# Ranking nanobody mutants against a RelE/ParE family toxin

The target is a bacterial type II toxin-antitoxin system RelE/ParE family toxin: MPYEIVLTVEAIGDLRNLRADLRSKARSAIETYLRYEPMKVSKSRIKRLRGLLHPEYRLRVDELRVFYDIRENTVEVLAIVPKSEAEDWLEQNGEADEGSNSERSSE

The starting binder is a nanobody, numbered sequentially along its chain: DVQLVESGGGLVQPGGSLRLSCVASGFDFELYTMGWVRQAPGKGLEWVSEIEIFDDKKYADSVKGRFAISRDNAKNTLYLQMNRLKPEDTAVYYCARGELPRGNIDYAGQGTQVTVSS

Co-folded model of the target and the binder:
């Protein structure tokens, strides 16, 4: 059962700002890994961001990090950022789950 | 300049098929929701189908199971495969760009006529 994939206005802007080759990689990875099994955690691809209410998950695409939430049968992509900016993005935009900070990782 | 150029319309018998194409230029096609609207003689615009930037597709109830929307981002082209055509499908079909599903078409093409008649 495929998930619907939607992007926020911010995430669309992130895609627009990527070089064409990176944009193609990000789009391909989102389709490949988030369409059917967006909650399937792995060491190299998908990580659950424990300690955060939002974003709930991160997909790794080479030097890019894709932050997303899952609502019913929908994956909501919140941002697509370089790994060098990912920790700062999480600090500015993440919503912490009551008192838990140790589980966050942008890698 | 944004341009949307439809093609593939024509005269077909009931039960027939047509494939419409829309070639887009002047914008980042892959970053926009695209769709088809139609206007039958003497009627207003009717939303037919849309395809979002990650290929999620939606259809009007009147065409579900008969029409299939698709896109090819490498060719900047939107498609509508129309099967089991009925006389009530007779209309001018327009390729549309916008933040669909409803209301906010910001560009549309010139249209291509589809006529379903015995």
């Amino acid at each position: 059962m495929p998930y619907e994939i939607v992007l926020t206005v911010e995430a669309i802007g992130d895609l627009r700002n990527l070089r064409a080759d990176l944009r193609s990689k990000a789009r391909s990875a989102i389709e490949t890994y988030l369409r059917y099994e967006p909650m399937k955690v792995s060491k190299s691809r998908i990580k659950r961001l424990r300690g955060l209410l939002h974003p709930e998950y991160r997909l790794r695409v080479d030097e890019l990090r894709v932050f997303y939430d899952i609502r019913e049968n929908t994956v909501e992509v919140l941002a697509i950022v370089p790994k060098s900016e990912a920790e700062d993005w999480l600090e500015q935009n993440g919503e912490a789950d009551e008192g838990s900070n140790s589980e966050r990782s942008s890698e | 300049d944004v341009q949307l150029v439809e093609s593939g319309g024509g005269l077909v018998q009931p039960g027939g098929s047509l494939r419409l194409s829309c070639v887009a230029s002047g914008f980042d096609f892959e970053l926009y929701t695209m769709g088809w609207v139609r206007q039958a003689p003497g009627k207003g615009l009717e939303w037919v189908s849309e395809i979002e930037i990650f290929d999620d597709k939606k259809y009007a109830d009147s065409v579900k199971g008969r029409f299939a929307i698709s896109r090819d981002n490498a060719k900047n082209t939107l498609y509508l495969q129309m099967n089991r055509l009925k006389p009530e499908d007779t209309a001018v079909y327009y390729c549309a760009r916008g933040e669909l599903p409803r209301g906010n078409i910001d560009y549309a093409g010139q249209g291509t006529q589809v006529t379903v008649s015995s």

Every structure here is a computed model, and every binding outcome is a prediction from those models, not a measurement.

1. E52L/F54D is predicted to weaken binding greatly. In the starting binder, which is the initial reference, F54 rests against target I5, L7, R27 and I30, while E52 sits near the like-charged target E4. The mutant has no reliable modeled placement. Putting a charge on a largely hydrophobic patch probably costs more than removing the repulsion gains, though the two changes are not separated.

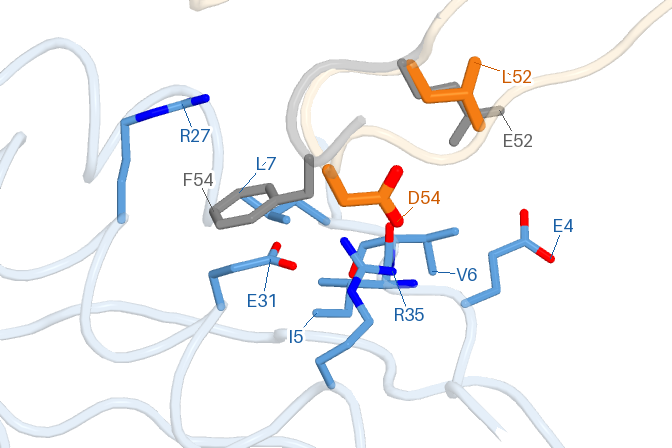
E52L/F54D laid onto the reference pose, with old side chains in gray, new ones in orange and target residues, including E4, I5, L7 and R27, in blue. The close-ups each come from a single predicted structure, whose polar contacts are dashed; the discussion ignores those that don't recur across predictions.

2. With E30D, predicted binding is weaker. Binder E30 forms salt bridges with target R23 and R27, and also packs against R27. Aspartate keeps the charge but is one carbon shorter, and the binder's position becomes uncertain. Engaging both arginines may take glutamate's reach.

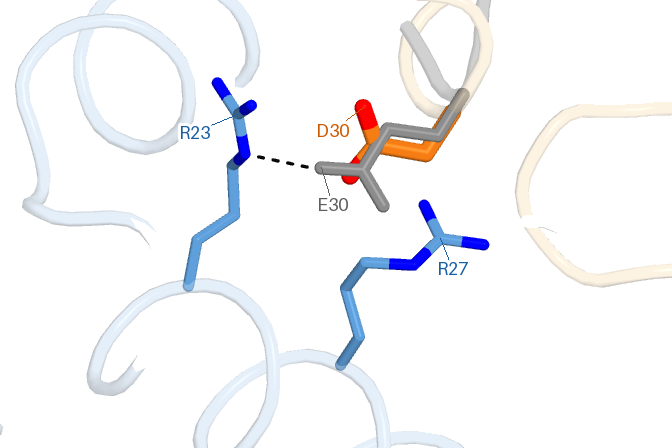
E30D beside target R23 and R27.

3. Predicted affinity increases with E52S/K58H, which becomes the reference. Binder S52 makes no lasting contact, but it removes the negative charge near target E4. At binder position 58, a salt bridge to E4 gives way to a glancing touch. Relief of repulsion plausibly outweighs that loss, although neither change is tested alone.

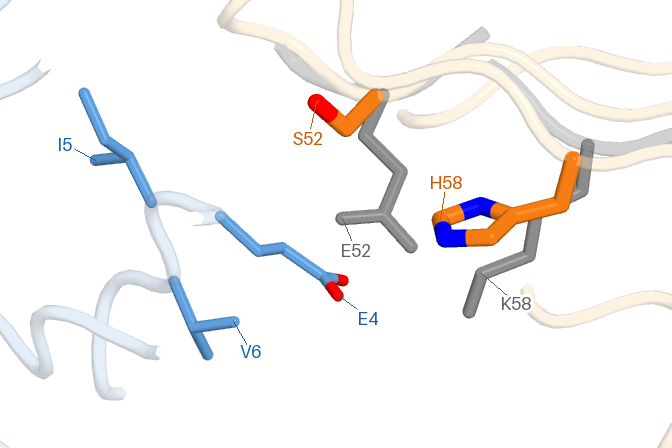
E52S/K58H with target E4, I5 and V6.

4. I53A/D56N is predicted to diminish binding. Binder position 53 keeps its backbone hydrogen bond to target R27. Like the aspartate it replaces, N56 lies against target E4 and hydrogen bonds to the backbone of target I5, but the salt bridge to target R35 becomes a hydrogen bond. Losing that charge pairing may explain the result.

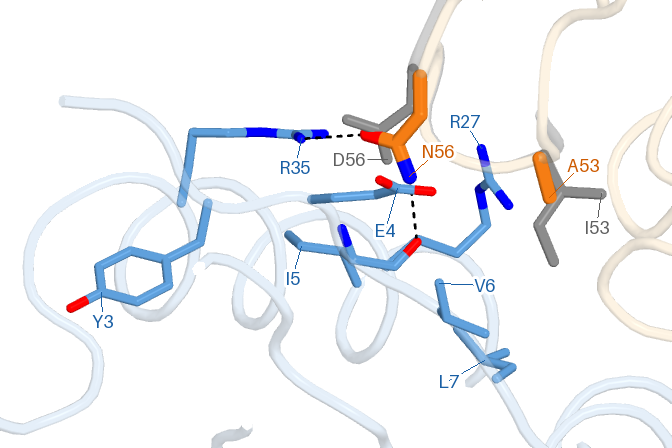
I53A/D56N near target E4, I5, L7, R27 and R35.

5. For E30Y/F54E, predicted binding is far weaker, and no dependable complex emerges. Tyrosine cannot form binder E30's salt bridges with target R23 and R27, and glutamate brings a charge to the patch that binder F54 covered. Either change could be responsible, or both.

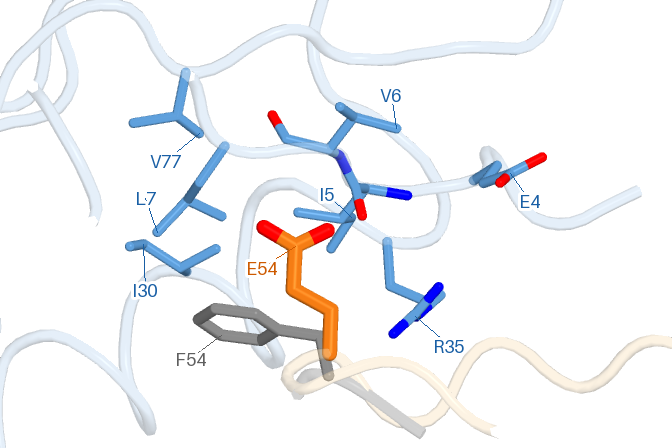
F54E laid onto the reference pose, near target I5, L7, I30 and R35.

6. I53A alone is predicted to boost binding, and this mutant is the new reference. The backbone hydrogen bond to target R27 remains, and the gains appear elsewhere: binder L31 and Y32 now press against target I12, and binder H58 hydrogen bonds to target E4. A smaller side chain may let the surfaces settle together. The result also points to D56N as the liability in mutant 4.

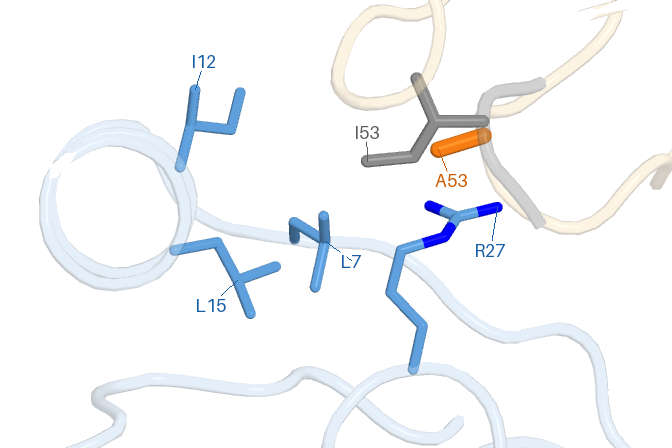
I53A among target L7, I12, L15 and R27.

7. Predicted affinity decreases sharply with A53D. The backbone bond to target R27 survives, but binder Y32 loses its packing against target I12, and binder D56 now has the like charge of target E4 close by. The original isoleucine here touched target L7 in the starting design, so aspartate probably sits in surroundings too hydrophobic for it.

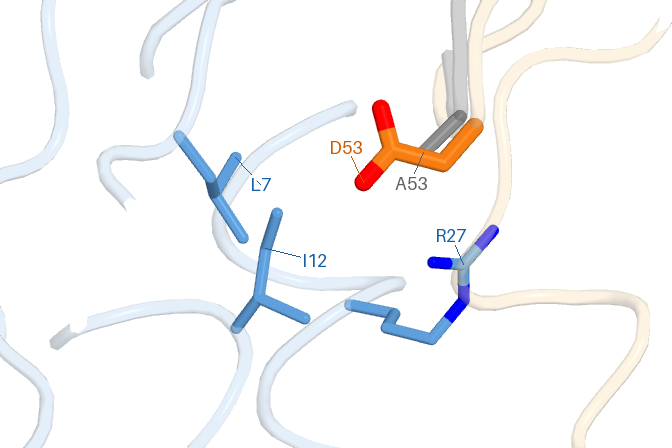
A53D with target L7, I12 and R27.

8. S52T/F54R is predicted to diminish binding severely, and the model cannot place the binder with confidence. Binder S52 only grazes target I5, so losing the well-packed F54 ring is the likelier cause. Arginine would also bring positive charge toward target R27 and R35.

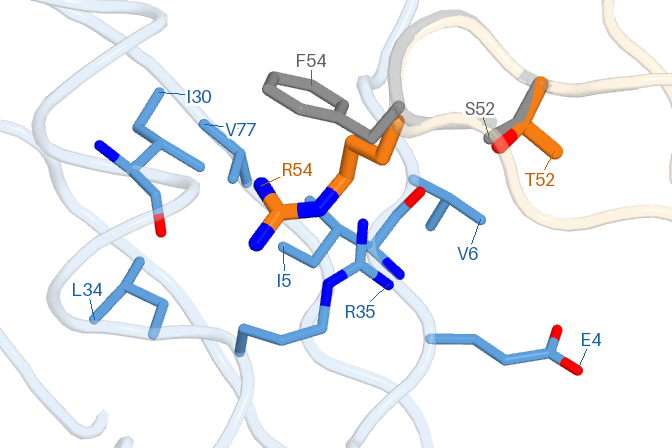
S52T/F54R laid onto the reference pose, near target E4, I5, I30 and R35.

9. With E30D/D56N, predicted binding is much weaker. In the reference, binder E30 pairs with target R23 and binder D56 with target R35. The mutant shortens one acid and neutralizes the other, leaving no trustworthy pose. Both changes probably contribute, given mutants 2 and 4.

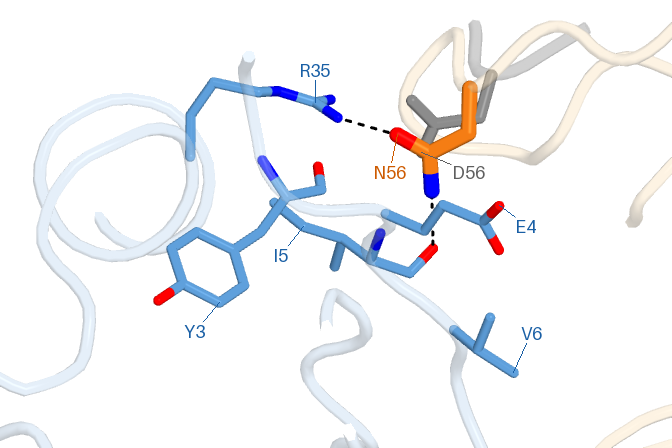
D56N beside target E4, I5 and R35.

10. Y32D/A53D is predicted to weaken binding substantially. Binder Y32 lies against target I12 and hydrogen bonds to target R16, whereas D32 holds no stable contact. Binder L31 also loses target I12, and a new salt bridge from binder D28 to target R16 does not compensate. Since A53D is very costly alone, the share due to Y32D is unclear.

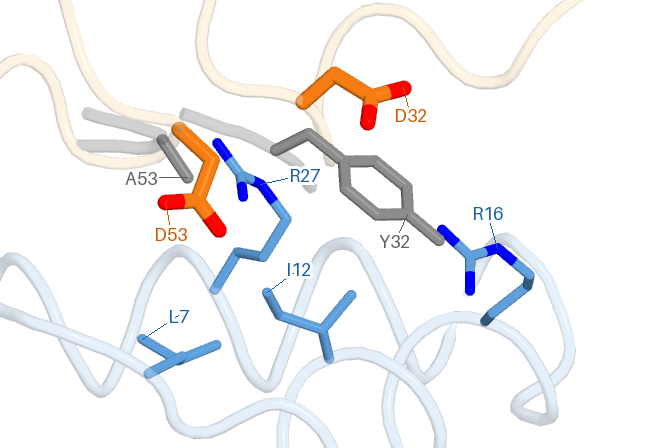
Y32D/A53D with target L7, I12, R16 and R27.

11. Predicted affinity decreases steeply with L31P. Binder L31 nestles among target I12, L15, R16 and R23, all in helices, and the proline mutant finds no convincing bound position. Proline probably fills this space poorly, and its constrained backbone may distort the loop that also carries binder E30 and Y32.

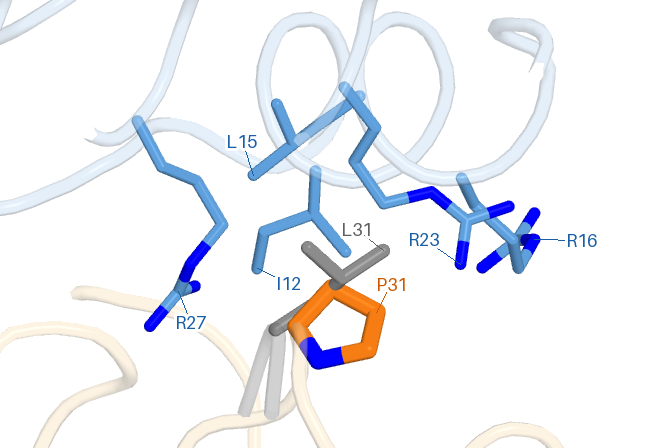
L31P among target I12, L15, R16 and R23.

12. For E30D/T33R, predicted binding is weaker. Binder D30 keeps the salt bridge to target R23 and the backbone hydrogen bond to target R27, but no longer packs against R27. Neither residue at binder position 33 makes a steady contact. As in mutant 2, the shorter acid is the likely problem.

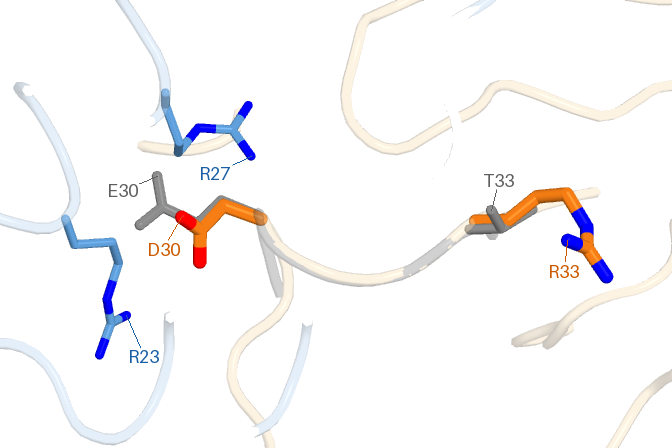
E30D/T33R with target R23 and R27.

13. Y32W is predicted to diminish binding. Tryptophan still covers target I12 but gives up tyrosine's hydrogen bond to target R16. Elsewhere, binder E99 gains contact with target V9, while binder D28 loses its salt bridge to target R23. The site seems to prefer tyrosine's size and hydrogen bonding to a larger ring.

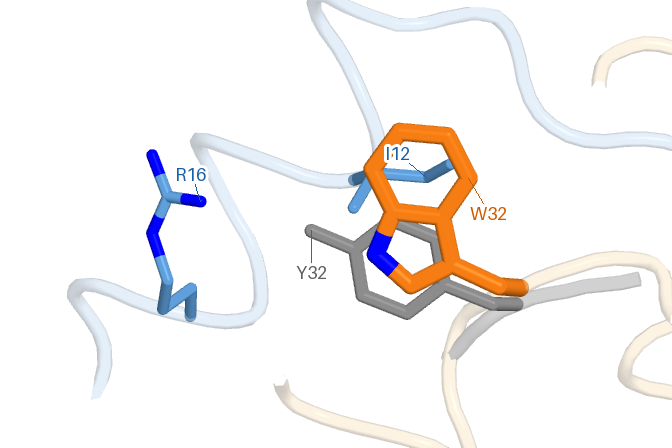
Y32W beside target I12 and R16.

14. T33R/P101R is predicted to strengthen binding, and both changes join the reference. Neither old residue holds a steady contact. Binder R33 now just brushes target V6, and binder R101 has no consistent partner. The contacts do not explain the gain, and neither change can take the credit alone.

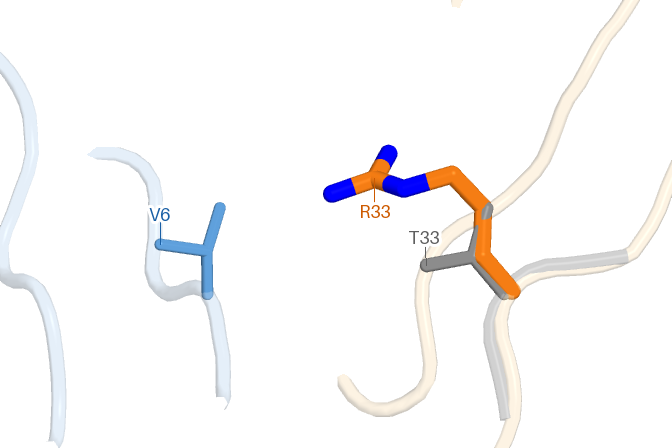
T33R near target V6.

15. With L31K/F54V, predicted affinity decreases dramatically, and the modeled pose is unreliable. Lysine puts a charge where binder L31 meets target I12, L15, R16 and R23. Valine is hydrophobic but probably too small to span target I5, L7, R27 and I30 as binder F54 does. Both hydrophobic anchors change at once, so their costs cannot be separated.

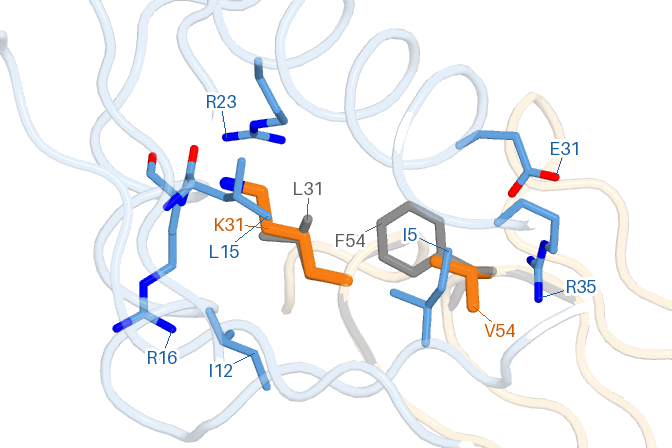
L31K/F54V laid onto the reference pose, near target I5, I12, L15, R16 and R23.

16. R33P leaves predicted binding essentially unchanged, and the reference keeps R33. Proline loses the faint contact with target V6 at no clear cost, suggesting that the gain in mutant 14 does not depend on arginine at binder position 33.

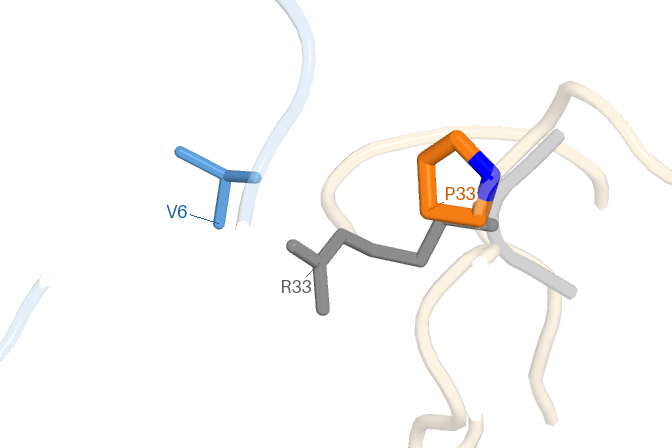
R33P near target V6.

The best design overall is mutant 14, which carries T33R/E52S/I53A/K58H/P101R and is predicted to bind far more strongly than the start. Its sequence is: DVQLVESGGGLVQPGGSLRLSCVASGFDFELYRMGWVRQAPGKGLEWVSEISAFDDKHYADSVKGRFAISRDNAKNTLYLQMNRLKPEDTAVYYCARGELRRGNIDYAGQGTQVTVSS

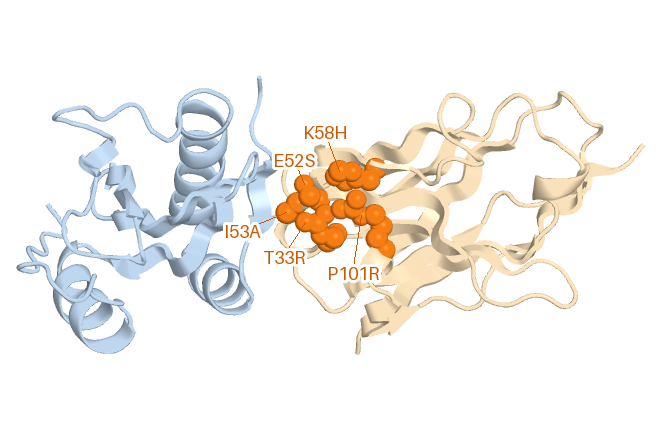
The whole final complex, with the target in pale blue, the binder in pale orange and the side chains changed by T33R/E52S/I53A/K58H/P101R as orange spheres.

Against this target, the predictions favor two hydrophobic anchors: leucine at binder position 31, against target I12, L15, R16 and R23, and phenylalanine at 54, against target I5, L7, R27 and I30. Every mutant replacing either has far weaker predicted binding, although F54 is never changed alone. At binder position 32 they favor tyrosine, which both packs against target I12 and hydrogen bonds to target R16.

Around the anchors, they favor acids that meet the target's arginines: binder D28 with target R23, the longer E30 with target R23 and R27, and D56 with target R35. Small, neutral alanine is preferred at binder position 53, and the S52/H58 pair suits the area around target E4. Binder positions 33 and 101 make little or no contact, so the predicted benefit of changing them together offers no clear rule.

The predictions argue against shortening binder E30, neutralizing D56, enlarging Y32 or placing proline at 31. They also discourage charge at the anchors or at position 53: despite the target's many arginines, an acid appears to help where it can reach one without intruding on hydrophobic packing.